The target is the bacterial hydrogenase maturation peptidase HycI.

Target sequence: MPNLKTELKKKLKDATRIAVLGVGSELRCDDVAGLLVAENLKKQLEKRKNPKAKIFIGYTAPENLSGEIIKYKPTHIIIIDSADAGKKAGSIMLINYEEIGGISFSTHKLPLKMMVDYLLQSLKTGIVMIGIQPKTLKFGECISKEVKKSIDQITKTILEII

Starting nanobody, numbered sequentially along the chain: QVQLVESGGGVVQAGGSLRLSCAASGSLFKFGVMAWYRQAPGNVRRLVAAITINGDDTNYEDSVRGRFTISRDNAENTVSLQMNSLKPEDTAIYYCNVRQYDPAKHEFVHSWGQGTQVTVSS

Here is the predicted structure of the unmutated complex.
Amino acid sequence: MPNLKTELKKKLKDATRIAVLGVGSELRCDDVAGLLVAENLKKQLEKRKNPKAKIFIGYTAPENLSGEIIKYKPTHIIIIDSADAGKKAGSIMLINYEEIGGISFSTHKLPLKMMVDYLLQSLKTGIVMIGIQPKTLKFGECISKEVKKSIDQITKTILEII
Amino acid sequence: QVQLVESGGGVVQAGGSLRLSCAASGSLFKFGVMAWYRQAPGNVRRLVAAITINGDDTNYEDSVRGRFTISRDNAENTVSLQMNSLKPEDTAIYYCNVRQYDPAKHEFVHSWGQGTQVTVSS
């Protein structure tokens, strides 16, 4: 696996206002992963005086926050979601725009690609997509240990950059 | 800590309806799940219905699907369970539950109400 911090730094070059958008469902095991990263970041950012990032929690319909994100005028948007790309459980992926159509995400109403297209049409912004390969998406409150480790790693990495 | 108070239980004839309500007090719920569980005599407590705090996802036990509706009022910090077409098999103590994620412990923590009795007579 490439060094997540190094790759994120490249994608966030020149970032001055970062929107972090967590996507997922609290009812479906590992599908909560993006929400937990966002919540952990939000708690840590409350301790900082001048954060260059704002946290948005989109659940399964992140398009509902498009207006608020656009008003924030981010230079970069980080989207964090469970992404089923057939990889090993807990795998962390930096997903290119061209790859979005071939991957299953947590959104229930609008495909994630359509929201991304709308944001790119409305903002001069860079979009960085982080996917976490789930072990299970069954109804329940379980979080696999592989995904727990990935939640911690992504949270720490983002905090070091922002 | 969150405190939960249920109301709306009672005795009703089969085919009737009841609306349960649960008021939450304490720290604001920004991230979590609110749910109703029930426990019939001699049985374990089982999930009836769950709704995310944001209201974007729900789930129901198969035996109540189509008859019960869980809903949430964010302004009042309440969760309700509308129970229609009640059957004697629905007789149980109904418990309100809130599940919140604790980022420091990396685990979910549950809060429970004291329960409200629902009795459905033939």
């Amino acid at each position: 696996m490439p060094n997540l911090k190094t790759e994120l730094k490249k994608k966030l070059k020149d970032a001055t206002r970062i929107a972090v958008l967590g996507v997922g469902s609290e009812l479906r095991c590992d599908d909560v992963a993006g929400l937990l990263v966002a919540e952990n970041l939000k708690k840590q950012l409350e301790k900082r005086k001048n954060p260059k990032a704002k946290i948005f929690i989109g659940y399964t319909a992140p398009e509902n926050l498009s207006g608020e994100i656009i008003k924030y005028k981010p230079t970069h948007i980080i989207i964090i979601d469970s992404a089923d790309a057939g990889k090993k459980a807990g795998s962390i992926m930096l997903i290119n725009y061209e790859e979005i159509g071939g991957i299953s995400f947590s959104t229930h109403k609008l495909p994630l690609k359509m929201m991304v297209d709308y944001l790119l049409q409305s903002l001069k912004t860079g979009i960085v997509m982080i996917g976490i390969q789930p072990k299970t998406l069954k109804f329940g409150e379980c979080i696999s240990k592989e995904v727990k480790k990935s939640i911690d790693q992504i949270t720490k990495t983002i905090l070091e950059i922002i | 800590q969150v405190q939960l108070v249920e109301s709306g239980g009672g005795v009703v004839q089969a085919g009737g309806s009841l609306r349960l309500s649960c008021a939450a007090s304490g720290s604001l719920f920004k991230f979590g799940v609110m749910a109703w569980y029930r426990q019939a005599p001699g049985n374990v407590r089982r999930l009836v219905a769950a709704i995310t705090i944001n209201g974007d996802d729900t789930n129901y036990e198969d035996s109540v699907r189509g008859r019960f509706t869980i809903s949430r009022d964010n302004a009042e910090n309440t969760v309700s369970l509308q129970m229609n077409s009640l059957k004697p098999e629905d007789t149980a103590i109904y418990y309100c539950n809130v599940r919140q994620y604790d980022p420091a412990k990396h685990e979910f923590v549950h809060s429970w109400g004291q329960g409200t009795q629902v009795t459905v007579s033939s």

All structures and binding outcomes here come from computed predictions, not measurements.

## Trial 1: H106G

Problem. The binder's CDR3 residue H106 only grazes target N40, K148 and D152. Is the replacement H106G a predicted gain or loss for binding?

Solution. Seemingly neither, so the starting sequence remains the working design. Glycine just brushes target K148, and the histidine probably contributes little.

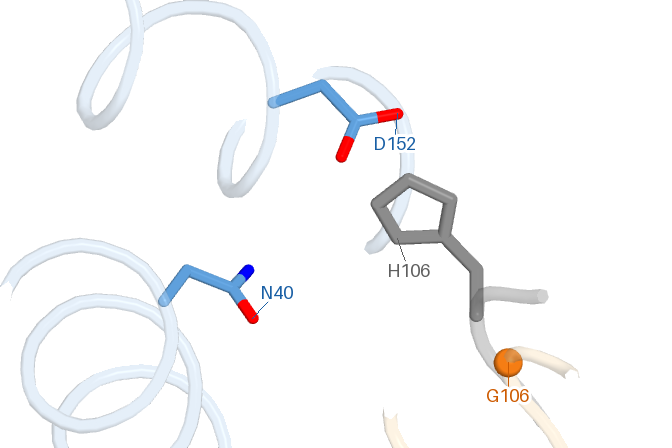
H106G near target N40 and D152, with the old side chain gray, the new one orange and target residues blue. Throughout, dashed lines are the polar contacts of just the one model drawn; the text follows the consensus of the predictions, so the two can differ.

## Trial 2: P103Y

Problem. In CDR3, P103 rests against target E39. Does P103Y enhance predicted binding?

Solution. Yes, and it joins the working design. Tyrosine lies against target L36, while binder Y101 and F108 gain contact with target I143 and E141. The larger ring may cover the target helix better.

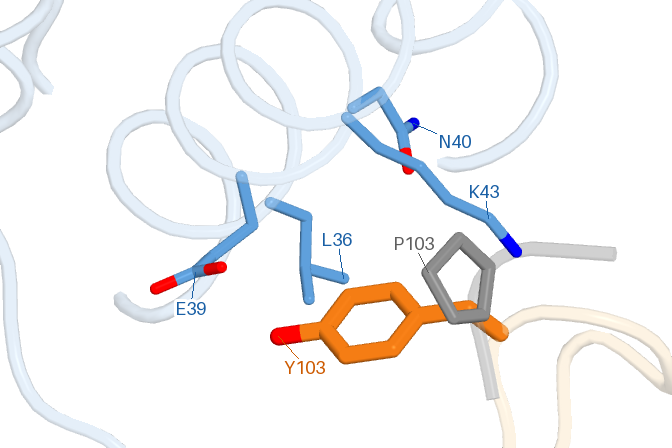
P103Y with target L36, E39, N40 and K43.

## Trial 3: N59D

Problem. The binder's N59, in CDR2, contacts target F139. Is the modelled binder improved by N59D?

Solution. It appears so, greatly, and the replacement is kept. Aspartate retains F139 and forms a salt bridge with target R28. A well-placed negative charge likely outweighs the loss of binder D56's hydrogen bonds to target T60.

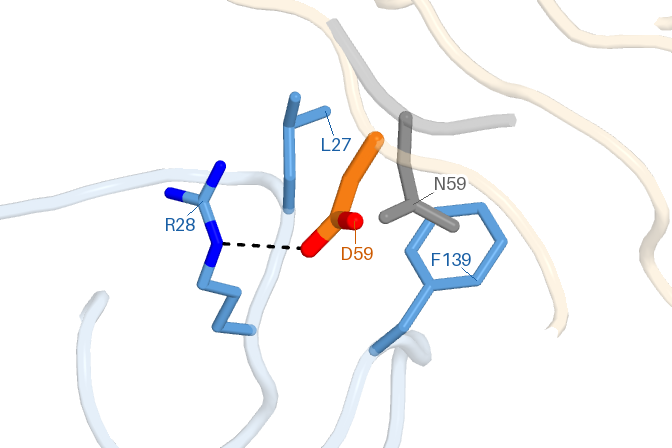
N59D with target L27, R28 and F139.

## Trial 4: Y101E

Problem. Y101 in CDR3 lies against target L36 and I143. Is Y101E a predicted gain or loss?

Solution. Seemingly a wash, and Y101 stays. Glutamate keeps L36 but loses I143, suggesting that the aromatic ring is dispensable.

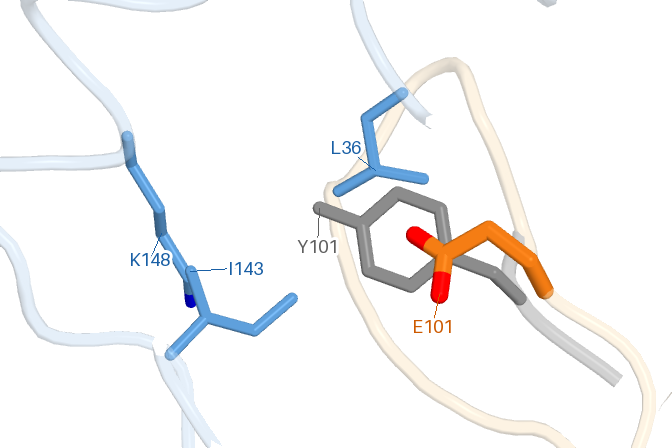
Y101E with target L36, I143 and K148.

## Trial 5: R99N

Problem. R99 in CDR3 touches target E141 and hydrogen-bonds to the backbone of target E26. Does R99N enhance predicted binding?

Solution. No, it reduces it, so R99 stays. Asparagine hydrogen-bonds to E141 but misses E26. Arginine's reach and positive charge probably suit these acidic loops better.

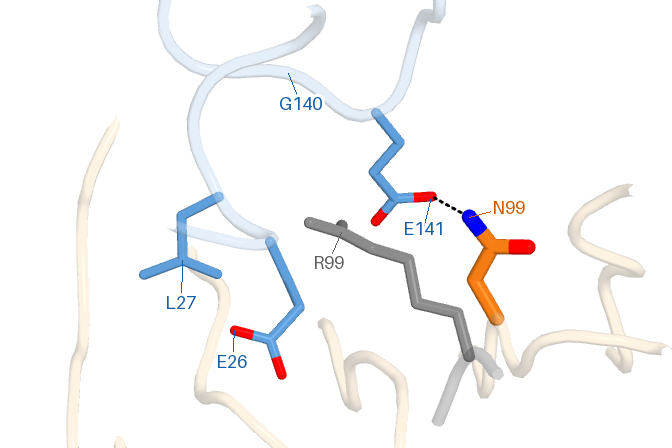
R99N with target E26, L27, G140 and E141.

## Trial 6: H110N

Problem. H110 in CDR3 hydrogen-bonds to target E141. Is the modelled binder improved by H110N?

Solution. It appears so, and the working design takes it. Asparagine hardly reaches E141, but binder F31 gains contact with target E26, V32 and L35. The benefit may be indirect, through a shift in how the nanobody sits.

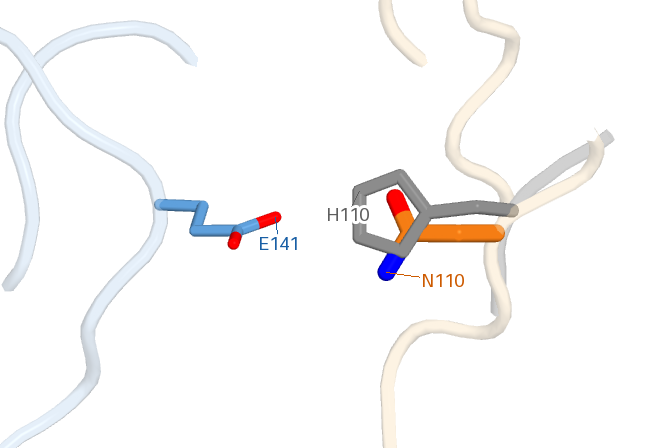
H110N with target E141.

## Trial 7: K30R

Problem. K30 in CDR1 skims target E26 and Y59. Is K30R a predicted gain or loss?

Solution. Seemingly neither, and K30 stays. Arginine is just as peripheral, which probably explains why exchanging these positive side chains matters little.

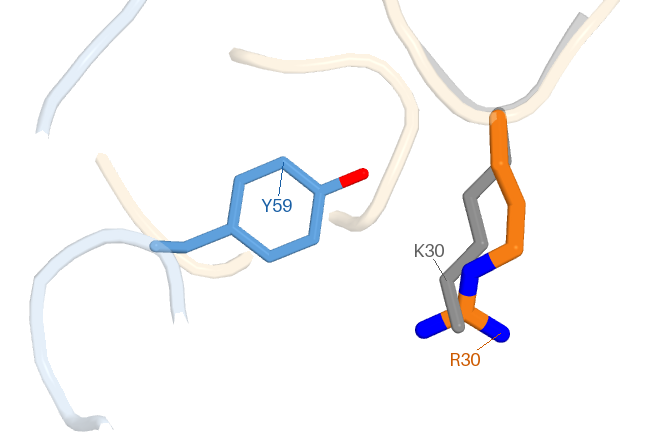
K30R with target Y59.

## Trial 8: D59E

Problem. The binder's D59 sits against target F139, near target R28. Does D59E enhance predicted binding?

Solution. No, it reduces it sharply, and D59 stays. Glutamate touches F139 and forms a salt bridge with R28, so the contacts do not explain the drop. Its extra length may disturb the fit.

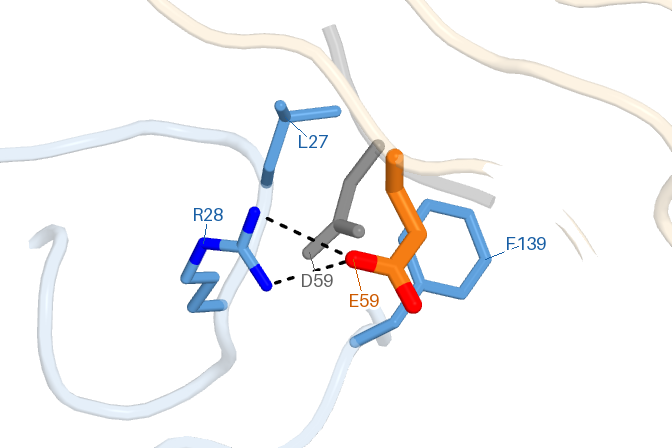
D59E with target L27, R28 and F139.

## Trial 9: G32E

Problem. The binder's G32, in CDR1, lightly touches target E26. Is the modelled binder improved by G32E?

Solution. It appears not; binding worsens greatly, and G32 stays. Glutamate adds no firm contact, while binder F31 loses target V32 and binder Y103 loses a hydrogen bond to target E39. Repulsion from E26, or the loss of glycine's flexibility, could be responsible.

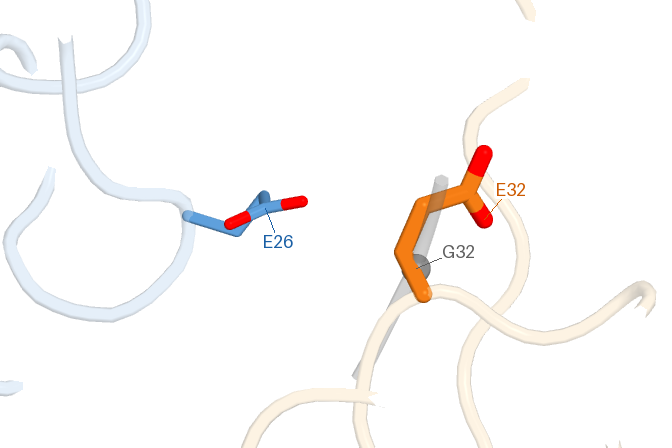
G32E with target E26.

## Trial 10: V33I

Problem. V33 in CDR1 nestles against target E26 and L27. Is V33I a predicted gain or loss?

Solution. Seemingly a large loss, so V33 stays. Isoleucine touches the same residues, leaving no explanation in the contacts. There may be no room for another carbon.

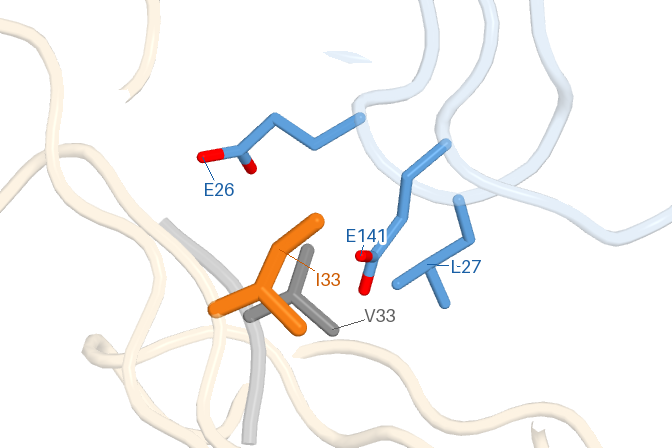
V33I with target E26, L27 and E141.

## Trial 11: F31Y

Problem. F31 in CDR1 sits among target E26, V32, L35, L36 and E39. Does F31Y enhance predicted binding?

Solution. No, it reduces it severely, and F31 stays. Tyrosine gives up those contacts for target Y59. The partly hydrophobic site probably cannot accommodate its hydroxyl.

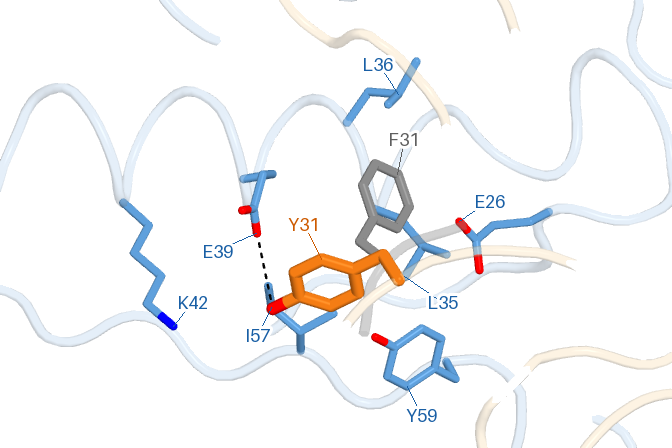
F31Y with target E26, L35, L36, E39 and Y59.

## Trial 12: N54R

Problem. N54 in CDR2 leans on target Y59. Is the modelled binder improved by N54R?

Solution. It appears so, and the replacement is carried forward. Arginine keeps Y59 and adds a salt bridge with target E26. That pairing likely compensates for binder T52 and R99 losing contact with E26.

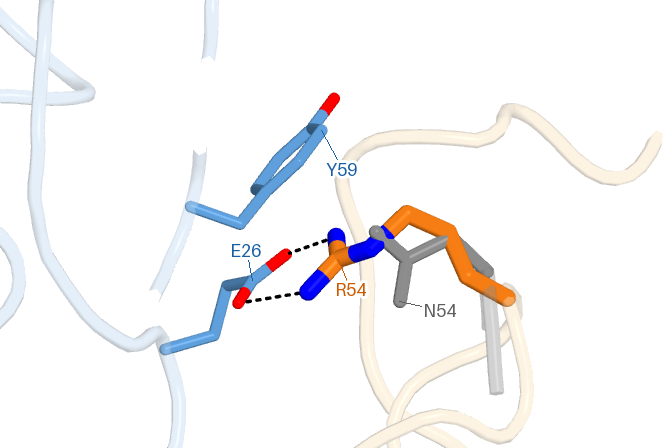
N54R with target E26 and Y59.

## Trial 13: D59S

Problem. In the current working design, binder D59 forms a salt bridge with target R28 and touches target F139. Is D59S a predicted gain or loss?

Solution. Seemingly a heavy loss, so D59 stays. Serine keeps F139 but loses the salt bridge, and binder R99 loses its own with target E141. Since asparagine and glutamate also fare much worse, the site seems to need both aspartate's charge and its length.

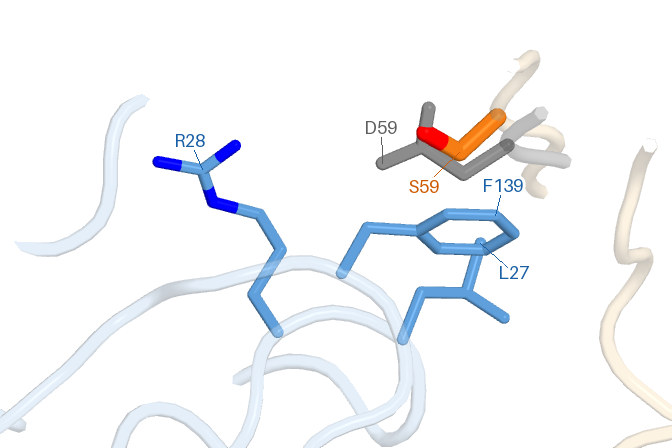
D59S with target L27, R28 and F139.

## Trial 14: N110V

Problem. N110 in CDR3 makes only faint contact with target E141. Does N110V enhance predicted binding?

Solution. No, it is essentially unaltered, and N110 stays. Valine has no lasting contact with the target. The earlier gain here may therefore owe more to removing histidine than to adding asparagine.

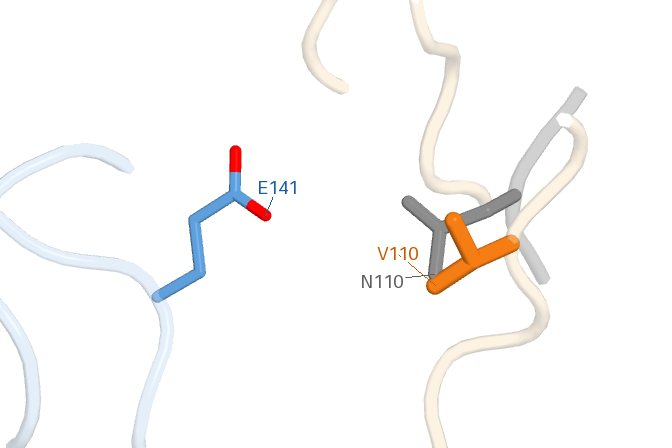
N110V with target E141.

## Trial 15: T52V

Problem. T52 in CDR2 rests on target L27. Is the modelled binder improved by T52V?

Solution. It appears not; little changes, and T52 stays. Valine contacts target E26 as well as L27, but binder D57 loses its hold on target S25, L27 and R28. These changes may cancel out.

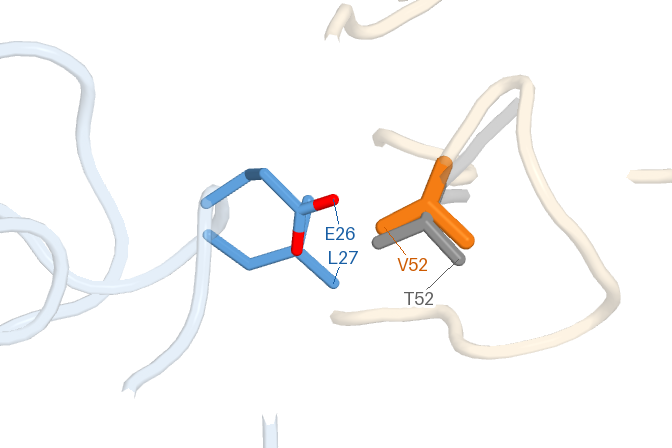
T52V with target E26 and L27.

## Trial 16: F31R

Problem. The binder's F31 lies against target E26, V32, L35, L36 and E39. Is F31R a predicted gain or loss?

Solution. Seemingly a loss, so F31 stays. Arginine forms a salt bridge with E39 but abandons the other residues. As with tyrosine, a more polar side chain seems a poor substitute for phenylalanine's hydrophobic fit.

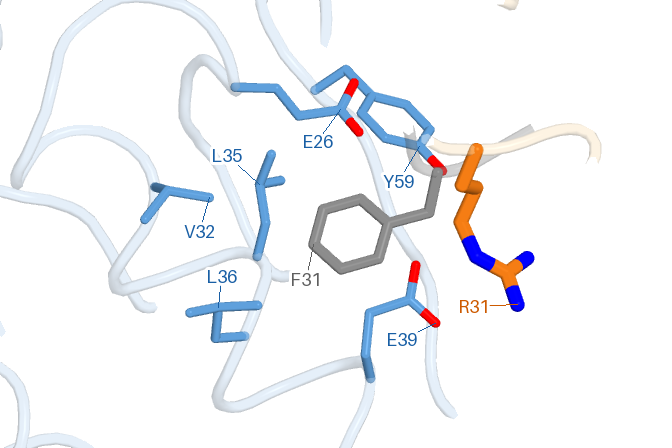
F31R with target E26, V32, L35, L36, E39 and Y59.

## What this target wants

The best design carries N54R/N59D/P103Y/H110N and is predicted to bind far better than the start, with a confidently modelled interface.

Final sequence: QVQLVESGGGVVQAGGSLRLSCAASGSLFKFGVMAWYRQAPGNVRRLVAAITIRGDDTDYEDSVRGRFTISRDNAENTVSLQMNSLKPEDTAIYYCNVRQYDYAKHEFVNSWGQGTQVTVSS

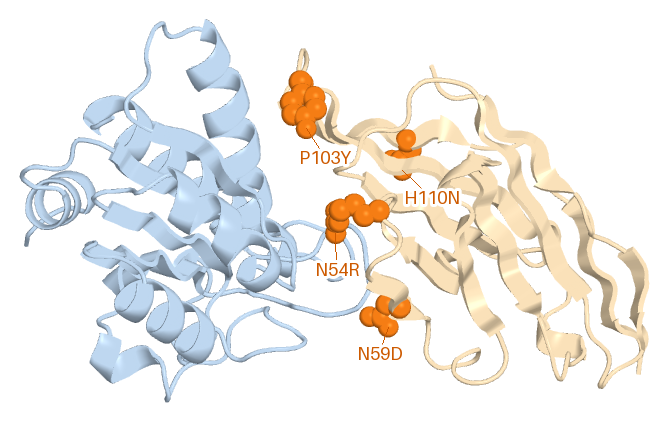
The final complex, with the target pale blue, the binder pale orange and side chains that differ from the start as orange spheres.

The predictions favor a close hydrophobic fit in CDR1: phenylalanine at binder position 31 against target V32, L35 and L36, glycine at 32, and valine at 33 against target E26 and L27. In CDR3, they favor tyrosine at 103, which in the final model hydrogen-bonds to target E39 and touches target K43.

They also favor complementary charges on the target's loops: aspartate at binder position 59 for target R28, arginine at 54 for target E26, and arginine at 99 for target E141. Binder D57 also pairs with R28, though it is never varied.

Binder positions 30, 52, 101 and 106 tolerate the replacements tried, and 110 does better with asparagine or valine than histidine. The predictions argue against tyrosine or arginine at 31, glutamate at 32, isoleucine at 33, asparagine at 99, and a longer or uncharged side chain at 59.